Antibody Fv variants against a halobacterial AsnC family transcriptional regulator

The starting design was an antibody Fv modelled against an AsnC family transcriptional regulator from Halobacteria, with its heavy chain along a target strand and nearby loops and its light chain against a helix. All structures and outcomes here were computed rather than measured, and real binding may differ. Residues are numbered sequentially along each chain, not by an antibody scheme.

Target: MENTDLESINGKSHDPNTPEAVLENYLDEHDYEIFRALNANGRISDTELAERVGLSRTAVRRRREKLQEGDVLEILAVIVLQEADLADAQILVSFDQHVSSDVRKQFITKLIDEGLVYNTSSCLGEYDLMFSAWHTDLNSLKEYVWDLFDGEEIVNNYTIIPLLKTWKAWDKELDRP

Starting design: VH: QVQLQESGPGLVKPSETLSLTCTVSGFSVSSNNLHWVRQAPGKGLEWLGVILQGGITGYNTPFTSRLTISVDTSKNQFSLKLSSVTAADTAVYYCARQKQQALQHWGQGTLVTVSS VL: EIVLTQSPDFQSVTPKEKVTITCRASQSVYILIHWYQQKPDQSPKLLIKHGKYVHSGIPSRFSGSGSGTDFTLTINSLEAEDAATYYCQQGEELPHTFGQGTKLEIK

Predicted starting complex, target first:
Amino acid sequence: MENTDLESINGKSHDPNTPEAVLENYLDEHDYEIFRALNANGRISDTELAERVGLSRTAVRRRREKLQEGDVLEILAVIVLQEADLADAQILVSFDQHVSSDVRKQFITKLIDEGLVYNTSSCLGEYDLMFSAWHTDLNSLKEYVWDLFDGEEIVNNYTIIPLLKTWKAWDKELDRP
Amino acid sequence: QVQLQESGPGLVKPSETLSLTCTVSGFSVSSNNLHWVRQAPGKGLEWLGVILQGGITGYNTPFTSRLTISVDTSKNQFSLKLSSVTAADTAVYYCARQKQQALQHWGQGTLVTVSS
Amino acid sequence: EIVLTQSPDFQSVTPKEKVTITCRASQSVYILIHWYQQKPDQSPKLLIKHGKYVHSGIPSRFSGSGSGTDFTLTINSLEAEDAATYYCQQGEELPHTFGQGTKLEIK
Repeated sequence: MENTDLESINGKSHDPNTPEAVLENYLDEHDYEIFRALNANGRISDTELAERVGLSRTAVRRRREKLQEGDVLEILAVIVLQEADLADAQILVSFDQHVSSDVRKQFITKLIDEGLVYNTSSCLGEYDLMFSAWHTDLNSLKEYVWDLFDGEEIVNNYTIIPLLKTWKAWDKELDRP
Repeated sequence: QVQLQESGPGLVKPSETLSLTCTVSGFSVSSNNLHWVRQAPGKGLEWLGVILQGGITGYNTPFTSRLTISVDTSKNQFSLKLSSVTAADTAVYYCARQKQQALQHWGQGTLVTVSS
Repeated sequence: EIVLTQSPDFQSVTPKEKVTITCRASQSVYILIHWYQQKPDQSPKLLIKHGKYVHSGIPSRFSGSGSGTDFTLTINSLEAEDAATYYCQQGEELPHTFGQGTKLEIK
């Protein structure tokens, strides 16, 4: 088998809009393939990884462990919310300008500590924060969000955006239109 | 201390333009959703419109052709203009600041009478 | 447009009694209701937001409940100072709308 790189295989230009291209300065070829395999199946064995990547089992284990210890790769179980008939929403929040940074940090920490909030991020633009939450149904989710905001001076205004259908989450296809 | 205060002429002639200014303190007009509400003598509250942070406006249906809400960031004010007024536009006019989707802070209100 | 209909329009009440004011929305689901108190010659004052969350500084005798199209404001043990006109309001859909008001007077 000759050694060929991607650029010489088909004679075409490198596509910059691929995960491989975006990650080329952070992951070498073997680490990228380990990531892709784990992204598709978080329970894949090091034996099967070694076969796919073309390395020894020991070399694959060492690379996988290094990625995980460096917090580059995280393996988590998630509930597929729509398959469980659970409500899912994005919440956009604008902050009151006159509230201290300590109060802001306390509010963000409150959201971090909530089991029904599955992400929270600061934003640029019209909104200051976005977080995502889930609950039994949409009415329960709305009431949960209102309860989170009750007494929170930092929250000036917000928008709750219910999600009706999710076709893809991360690299997992959940459905097709 | 959050405060809102309406100002403008108390008497406006029919067919002319009613013009009011809300001067605010304790917050910036550019970072808030700001409303106008009126109340005819002896009647209930009537929502007129909103200007959102970012400048998008929304007007109550009967007023879409006559009403303009705008902000003046340099003076920390927002204003209402209502054209072609009639006696039916006689009311107390309130400005209000939205917080958590409710009208939490209100001005004291100013009576505008439309009369020849 | 969402029409809010309050009941009753007027009620004369005795101090210490429980008072219930209702607000019915013309559309059947997902209406956020806020409640305001307005005393004579004063501006409205926020009492309750999102149907049930009592605003800071409002006495605990005020409570709100309801869902869908039917909402209530309850005053548990009326005080003389509660004589006022009460309005419900929805702010989720344009145009925002108010109920017609409920006037409470003390006997």

In CDR-H3, heavy Arg97 and Lys99 formed salt bridges with target Asp96, and Lys99 also paired with target Glu153. Heavy Gln98, Gln100 and Gln101 hydrogen-bonded along target Val155 to Tyr158, largely to its backbone. Light Leu32, His50 and Tyr53 gathered around Trp146 on the target helix, near the acidic target residues Glu143, Asp147 and Asp150. Each design was compared with its parent, the best design up to that point.

Light His50Leu + Lys52Arg was predicted to diminish binding greatly. In the parent's CDR-L2, His50 lay against target Trp146 and Tyr158 and hydrogen-bonded to the latter, while Lys52 paired with target Glu143. The variant could not be placed reliably on the target. Leucine cannot supply histidine's hydrogen bond, a plausible cost, although neither edit was tested alone.

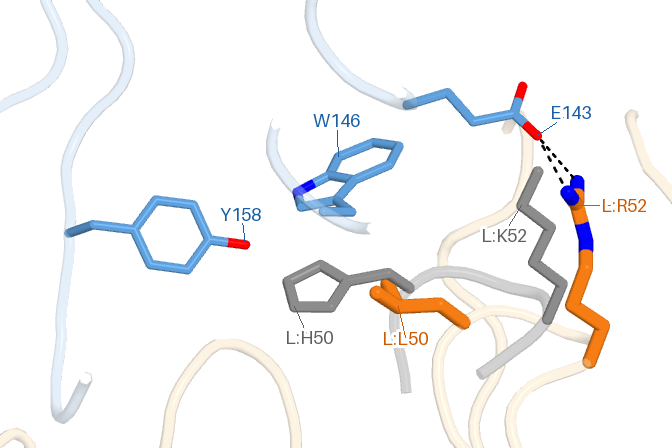
Light His50Leu + Lys52Arg, with old side chains in gray, new ones in orange and target Glu143, Trp146 and Tyr158 in blue. Only one of the repeated predictions is pictured each time, with dashes for its possible hydrogen bonds; a bond that most other predictions lack is treated as absent in the text.

Light Leu32Gly was predicted to be neutral and was not kept. Leucine in this CDR-L1 position rested on target Trp146, whereas glycine only grazed it, and light His50 lost its packing against target Tyr158. A large side chain therefore seemed dispensable here.

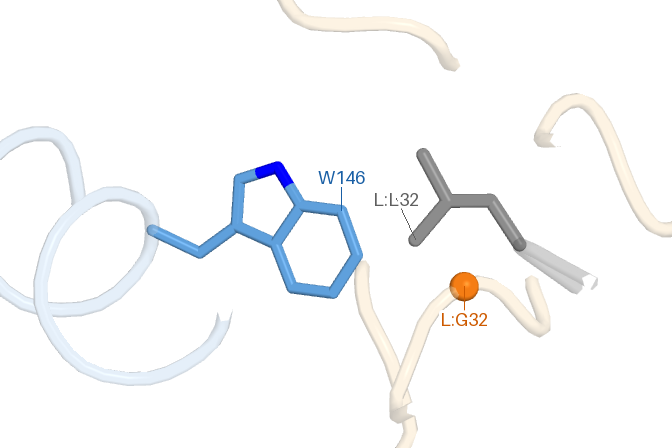
Light Leu32Gly beside target Trp146.

Heavy Asn32Asp ranked far lower than the parent. The CDR-H1 asparagine had hydrogen-bonded to target Asn156, and no dependable binding geometry emerged with aspartate. Although similar in shape, aspartate lacks the amide's donor group and brings negative charge toward an acidic surface, and either change could explain the drop.

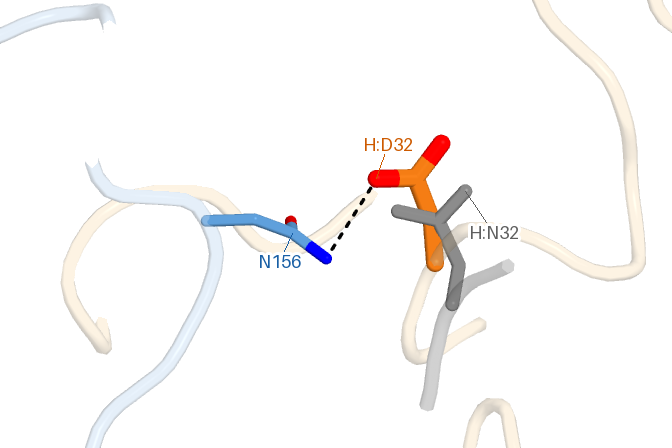
Heavy Asn32Asp beside target Asn156.

With heavy Asn33Gly, computed binding went down sharply. This CDR-H1 asparagine had made only marginal contact with target Asn157, and the variant's placement was uncertain. So small a contact did not explain the loss; glycine may have loosened the loop.

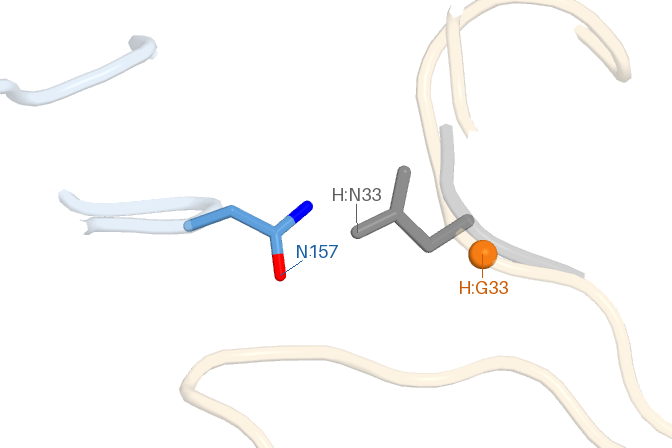
Heavy Asn33Gly beside target Asn157.

Heavy Ser31Gln + Gln101Met was predicted to be deleterious. Heavy Ser31 had hydrogen-bonded to target Gln97 and, through its backbone, to Asn156, while heavy Gln101 lay against target Tyr158 and bonded to its backbone. The new contacts could not be assigned with confidence. Methionine cannot replace that side-chain bond, and glutamine may have been too long at position 31, but their effects were not separated.

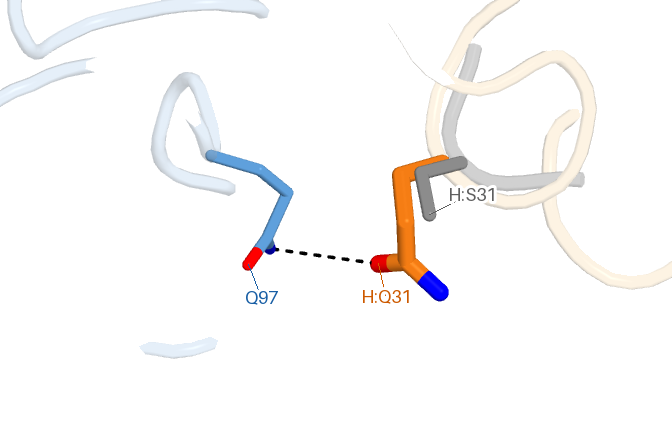
Heavy Ser31Gln beside target Gln97.

Heavy Lys99Arg + light Leu32Glu was predicted to boost binding, and this design became the parent. Arginine kept the salt bridges to target Asp96 and Glu153. Glutamate gave up leucine's contact with target Trp146 and just brushed Tyr158. Heavy Gln100 and light Lys49 now met target Trp146, and light Ile31 met target Glu143, although hydrogen bonds to target Gln97 and the Phe149 backbone disappeared. Repacking around the helix may have helped, but neither edit could be credited alone.

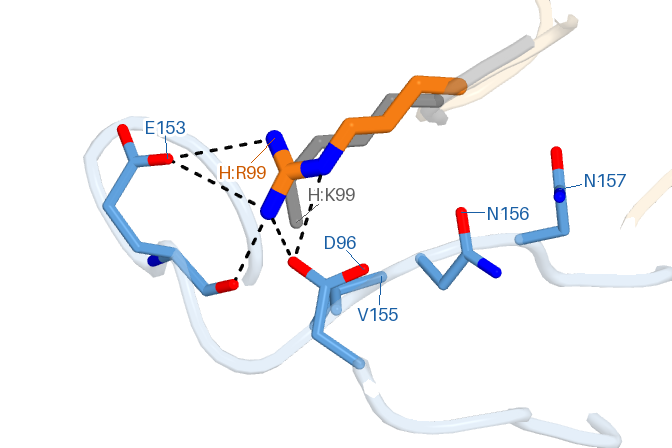
Heavy Lys99Arg with target Asp96, Glu153 and Val155 to Asn157.

Heavy Arg99Lys + light Tyr53Arg ranked lower than this new parent. The restored lysine made the same contacts as the arginine it replaced. In CDR-L2, Arg53 preserved tyrosine's packing against target Trp146 and Asp150 and added a salt bridge to Asp150. However, heavy Gln100 shifted from target Trp146 toward Phe149 and Tyr158, and light Lys49 also left the tryptophan, which may have outweighed the added charge pair.

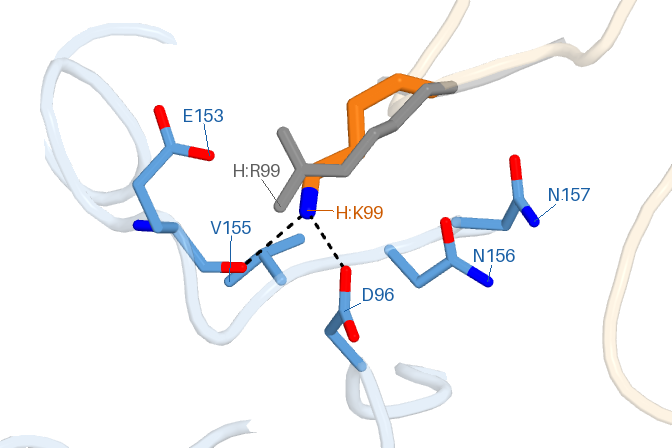
Heavy Arg99Lys with target Asp96, Glu153 and Val155 to Asn157.

For heavy Ile56Glu + heavy Arg99Lys + light Tyr53Arg, predicted affinity was lower. Heavy position 56, in CDR-H2, had no persistent target contact with either side chain, and heavy Lys99 retained both salt bridges. Light Arg53 paired with target Asp147 and Asp150 but no longer lay against Trp146, which also lost heavy Gln100 and light Lys49 while gaining light Ile31. Extra salt bridges were evidently not enough in this setting.

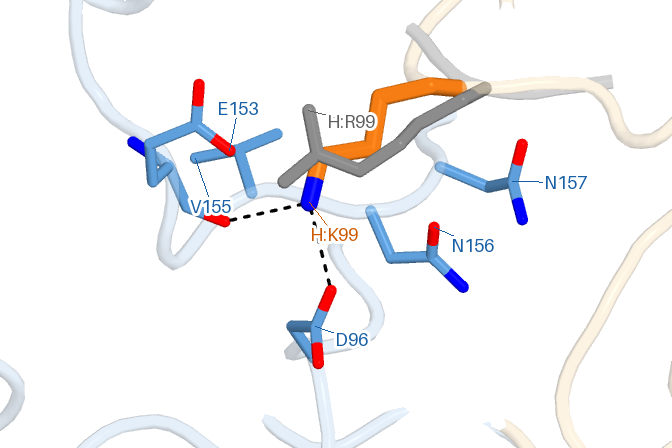
Heavy Arg99Lys near target Asp96, Glu153 and Asn156.

Heavy Ile56Glu + heavy Arg99Lys + light Glu32Ala was predicted to diminish binding. Neither heavy Glu56 nor light Ala32 engaged the target steadily, and heavy Lys99 reproduced arginine's contacts. Heavy Gln100 and light Lys49 again withdrew from target Trp146, but new packing appeared at target Glu126, Trp146 and Asp147. These mixed changes gave no clear reason for the decline.

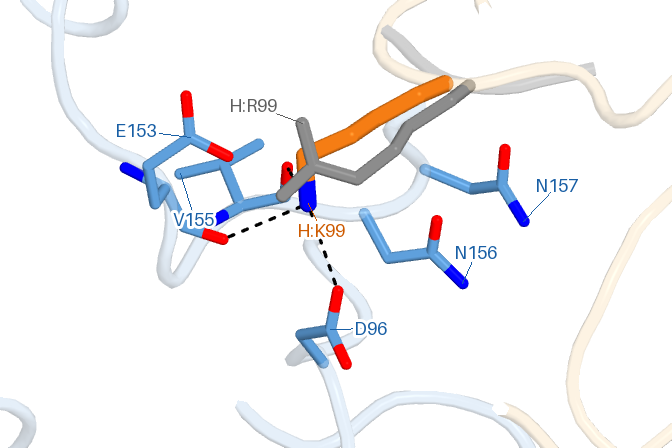
Heavy Arg99Lys alongside target Asp96, Glu153 and Val155 to Asn157.

Heavy Gln100Met + light Ile31Arg ranked far lower. The glutamine had nestled against target Trp146 and Val155 while hydrogen-bonding to the backbone of Glu152 and Val155, and the isoleucine had rested on target Glu143. No trustworthy arrangement of the complex was obtained. Methionine probably left those backbone groups without a partner, though the longer arginine could also have interfered.

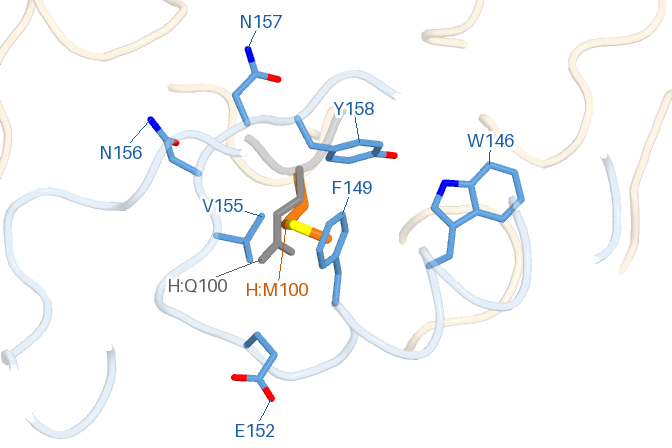
Heavy Gln100Met with target Trp146, Phe149, Glu152 and Val155 to Tyr158.

With heavy Ile56Glu + light Glu32Ala + light Tyr53Arg, computed binding went down. The new glutamate and alanine made no lasting target contacts, while light Arg53 gained a salt bridge to target Asp150 and lost tyrosine's contact with Trp146. Heavy Arg97 also lost its salt bridge to target Asp96. Those losses may have cost more than was returned by new CDR-H3 hydrogen bonds to target Asn156 and Asn157.

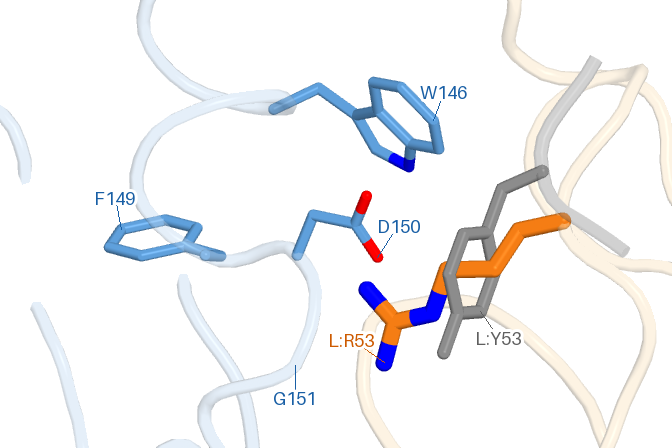
Light Tyr53Arg with target Trp146 and Phe149 to Gly151.

Heavy Asn32Thr + Gln53Lys + Gln100Lys was predicted to be deleterious. Threonine hydrogen-bonded to target Asn157 instead of Asn156. Heavy Lys53 kept the bond to the target Glu126 backbone and added a salt bridge to Asp128, while heavy Lys100 bonded to the backbone of target Phe149 in place of Val155. Light Glu32 also paired with target Lys142. Disturbing the hydrogen bonds along the strand may have outweighed both new charge pairs.

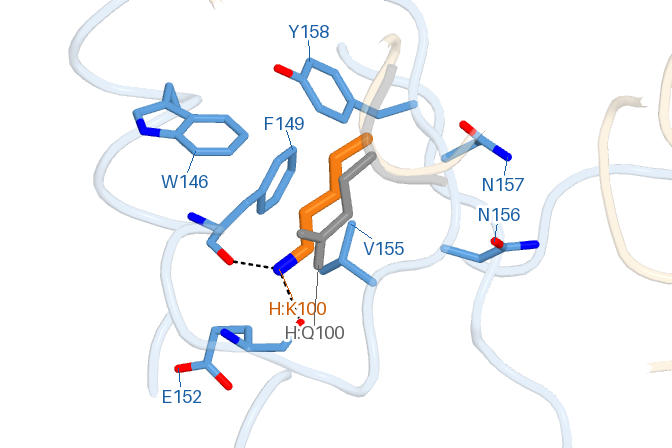
Heavy Gln100Lys with target Trp146, Phe149, Glu152 and Val155 to Tyr158.

Heavy Arg99Lys + light Val29Ser + light Glu32Ala ranked higher and became the parent. Lysine again matched arginine's contacts, and light position 29 had no sustained target contact before or after. Light Ala32 settled against target Trp146 as heavy Gln100 and light Lys49 left it, while target Tyr158 gained a hydrogen bond from heavy Gln101 and packing from light His50. The same lysine and alanine had ranked lower with heavy Ile56Glu and without the serine. Serine may therefore have helped CDR-L1 seat the alanine, or the glutamate may have been harmful, or both.

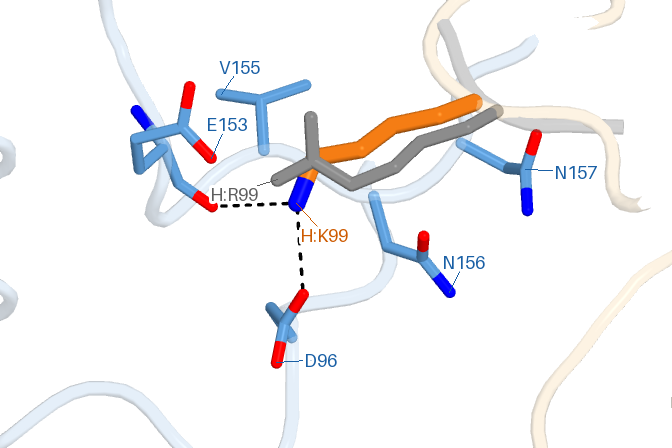
Heavy Arg99Lys with target Asp96, Glu153 and Val155 to Asn157.

Light Tyr53Arg, made alone on this parent, was predicted to be beneficial and was kept. Tyrosine had lain against target Trp146, Asp147 and Asp150, hydrogen-bonding to Asp147. Arginine retained the packing on Trp146 and Asp150, formed salt bridges with Glu143 and Asp147, and bonded to the Glu143 backbone. This match to the acidic helix apparently outweighed two hydrogen bonds lost from heavy Gln100 to the target backbone. The edit had appeared in three lower-ranking designs, so its value probably depended on its surroundings or had been masked by accompanying edits.

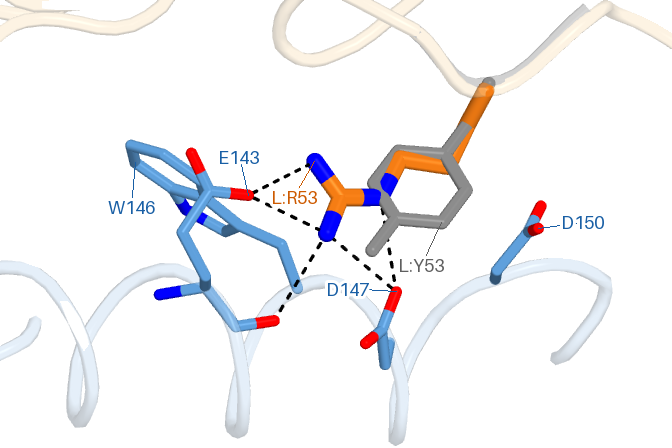
Light Tyr53Arg with target Glu143, Trp146, Asp147 and Asp150.

This last design was the best overall and ranked far higher than the start, with a moderately confident predicted interface. It carried light Val29Ser + Leu32Ala + Tyr53Arg, and its heavy chain had returned to the starting sequence.

Final design: VH: QVQLQESGPGLVKPSETLSLTCTVSGFSVSSNNLHWVRQAPGKGLEWLGVILQGGITGYNTPFTSRLTISVDTSKNQFSLKLSSVTAADTAVYYCARQKQQALQHWGQGTLVTVSS VL: EIVLTQSPDFQSVTPKEKVTITCRASQSSYIAIHWYQQKPDQSPKLLIKHGKRVHSGIPSRFSGSGSGTDFTLTINSLEAEDAATYYCQQGEELPHTFGQGTKLEIK

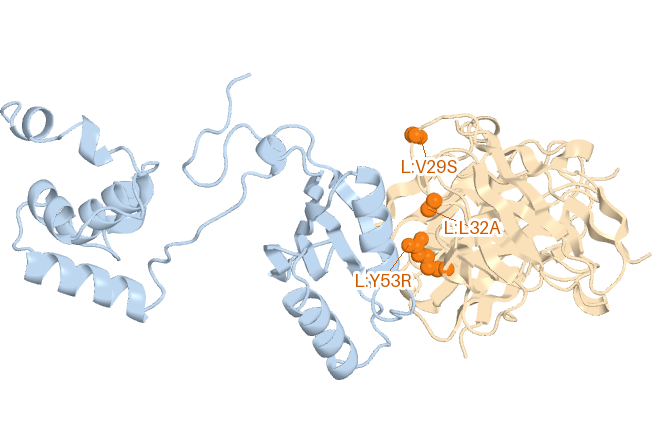
The final complex, with the target in pale blue, the binder in pale orange and side chains that differ from the start as orange spheres.

Along target Val155 to Tyr158, the predictions favored neutral hydrogen-bonding side chains: heavy Asn32, Asn33, Gln98, Gln100 and Gln101. Beside target Asp96 and Glu153, the best designs kept positive charge, with heavy Arg97 and either lysine or arginine at heavy position 99. Around target Trp146, the predictions favored light His50, a small alanine at light position 32 together with Ser29, and an arginine at light position 53 able both to pack and to reach the helix's acids. They disfavored aspartate at heavy position 32 and glycine at 33. Combinations containing methionine at heavy position 100 or 101, glutamate at heavy 56 or leucine at light 50 also ranked lower, and added salt bridges did not by themselves ensure higher predicted affinity.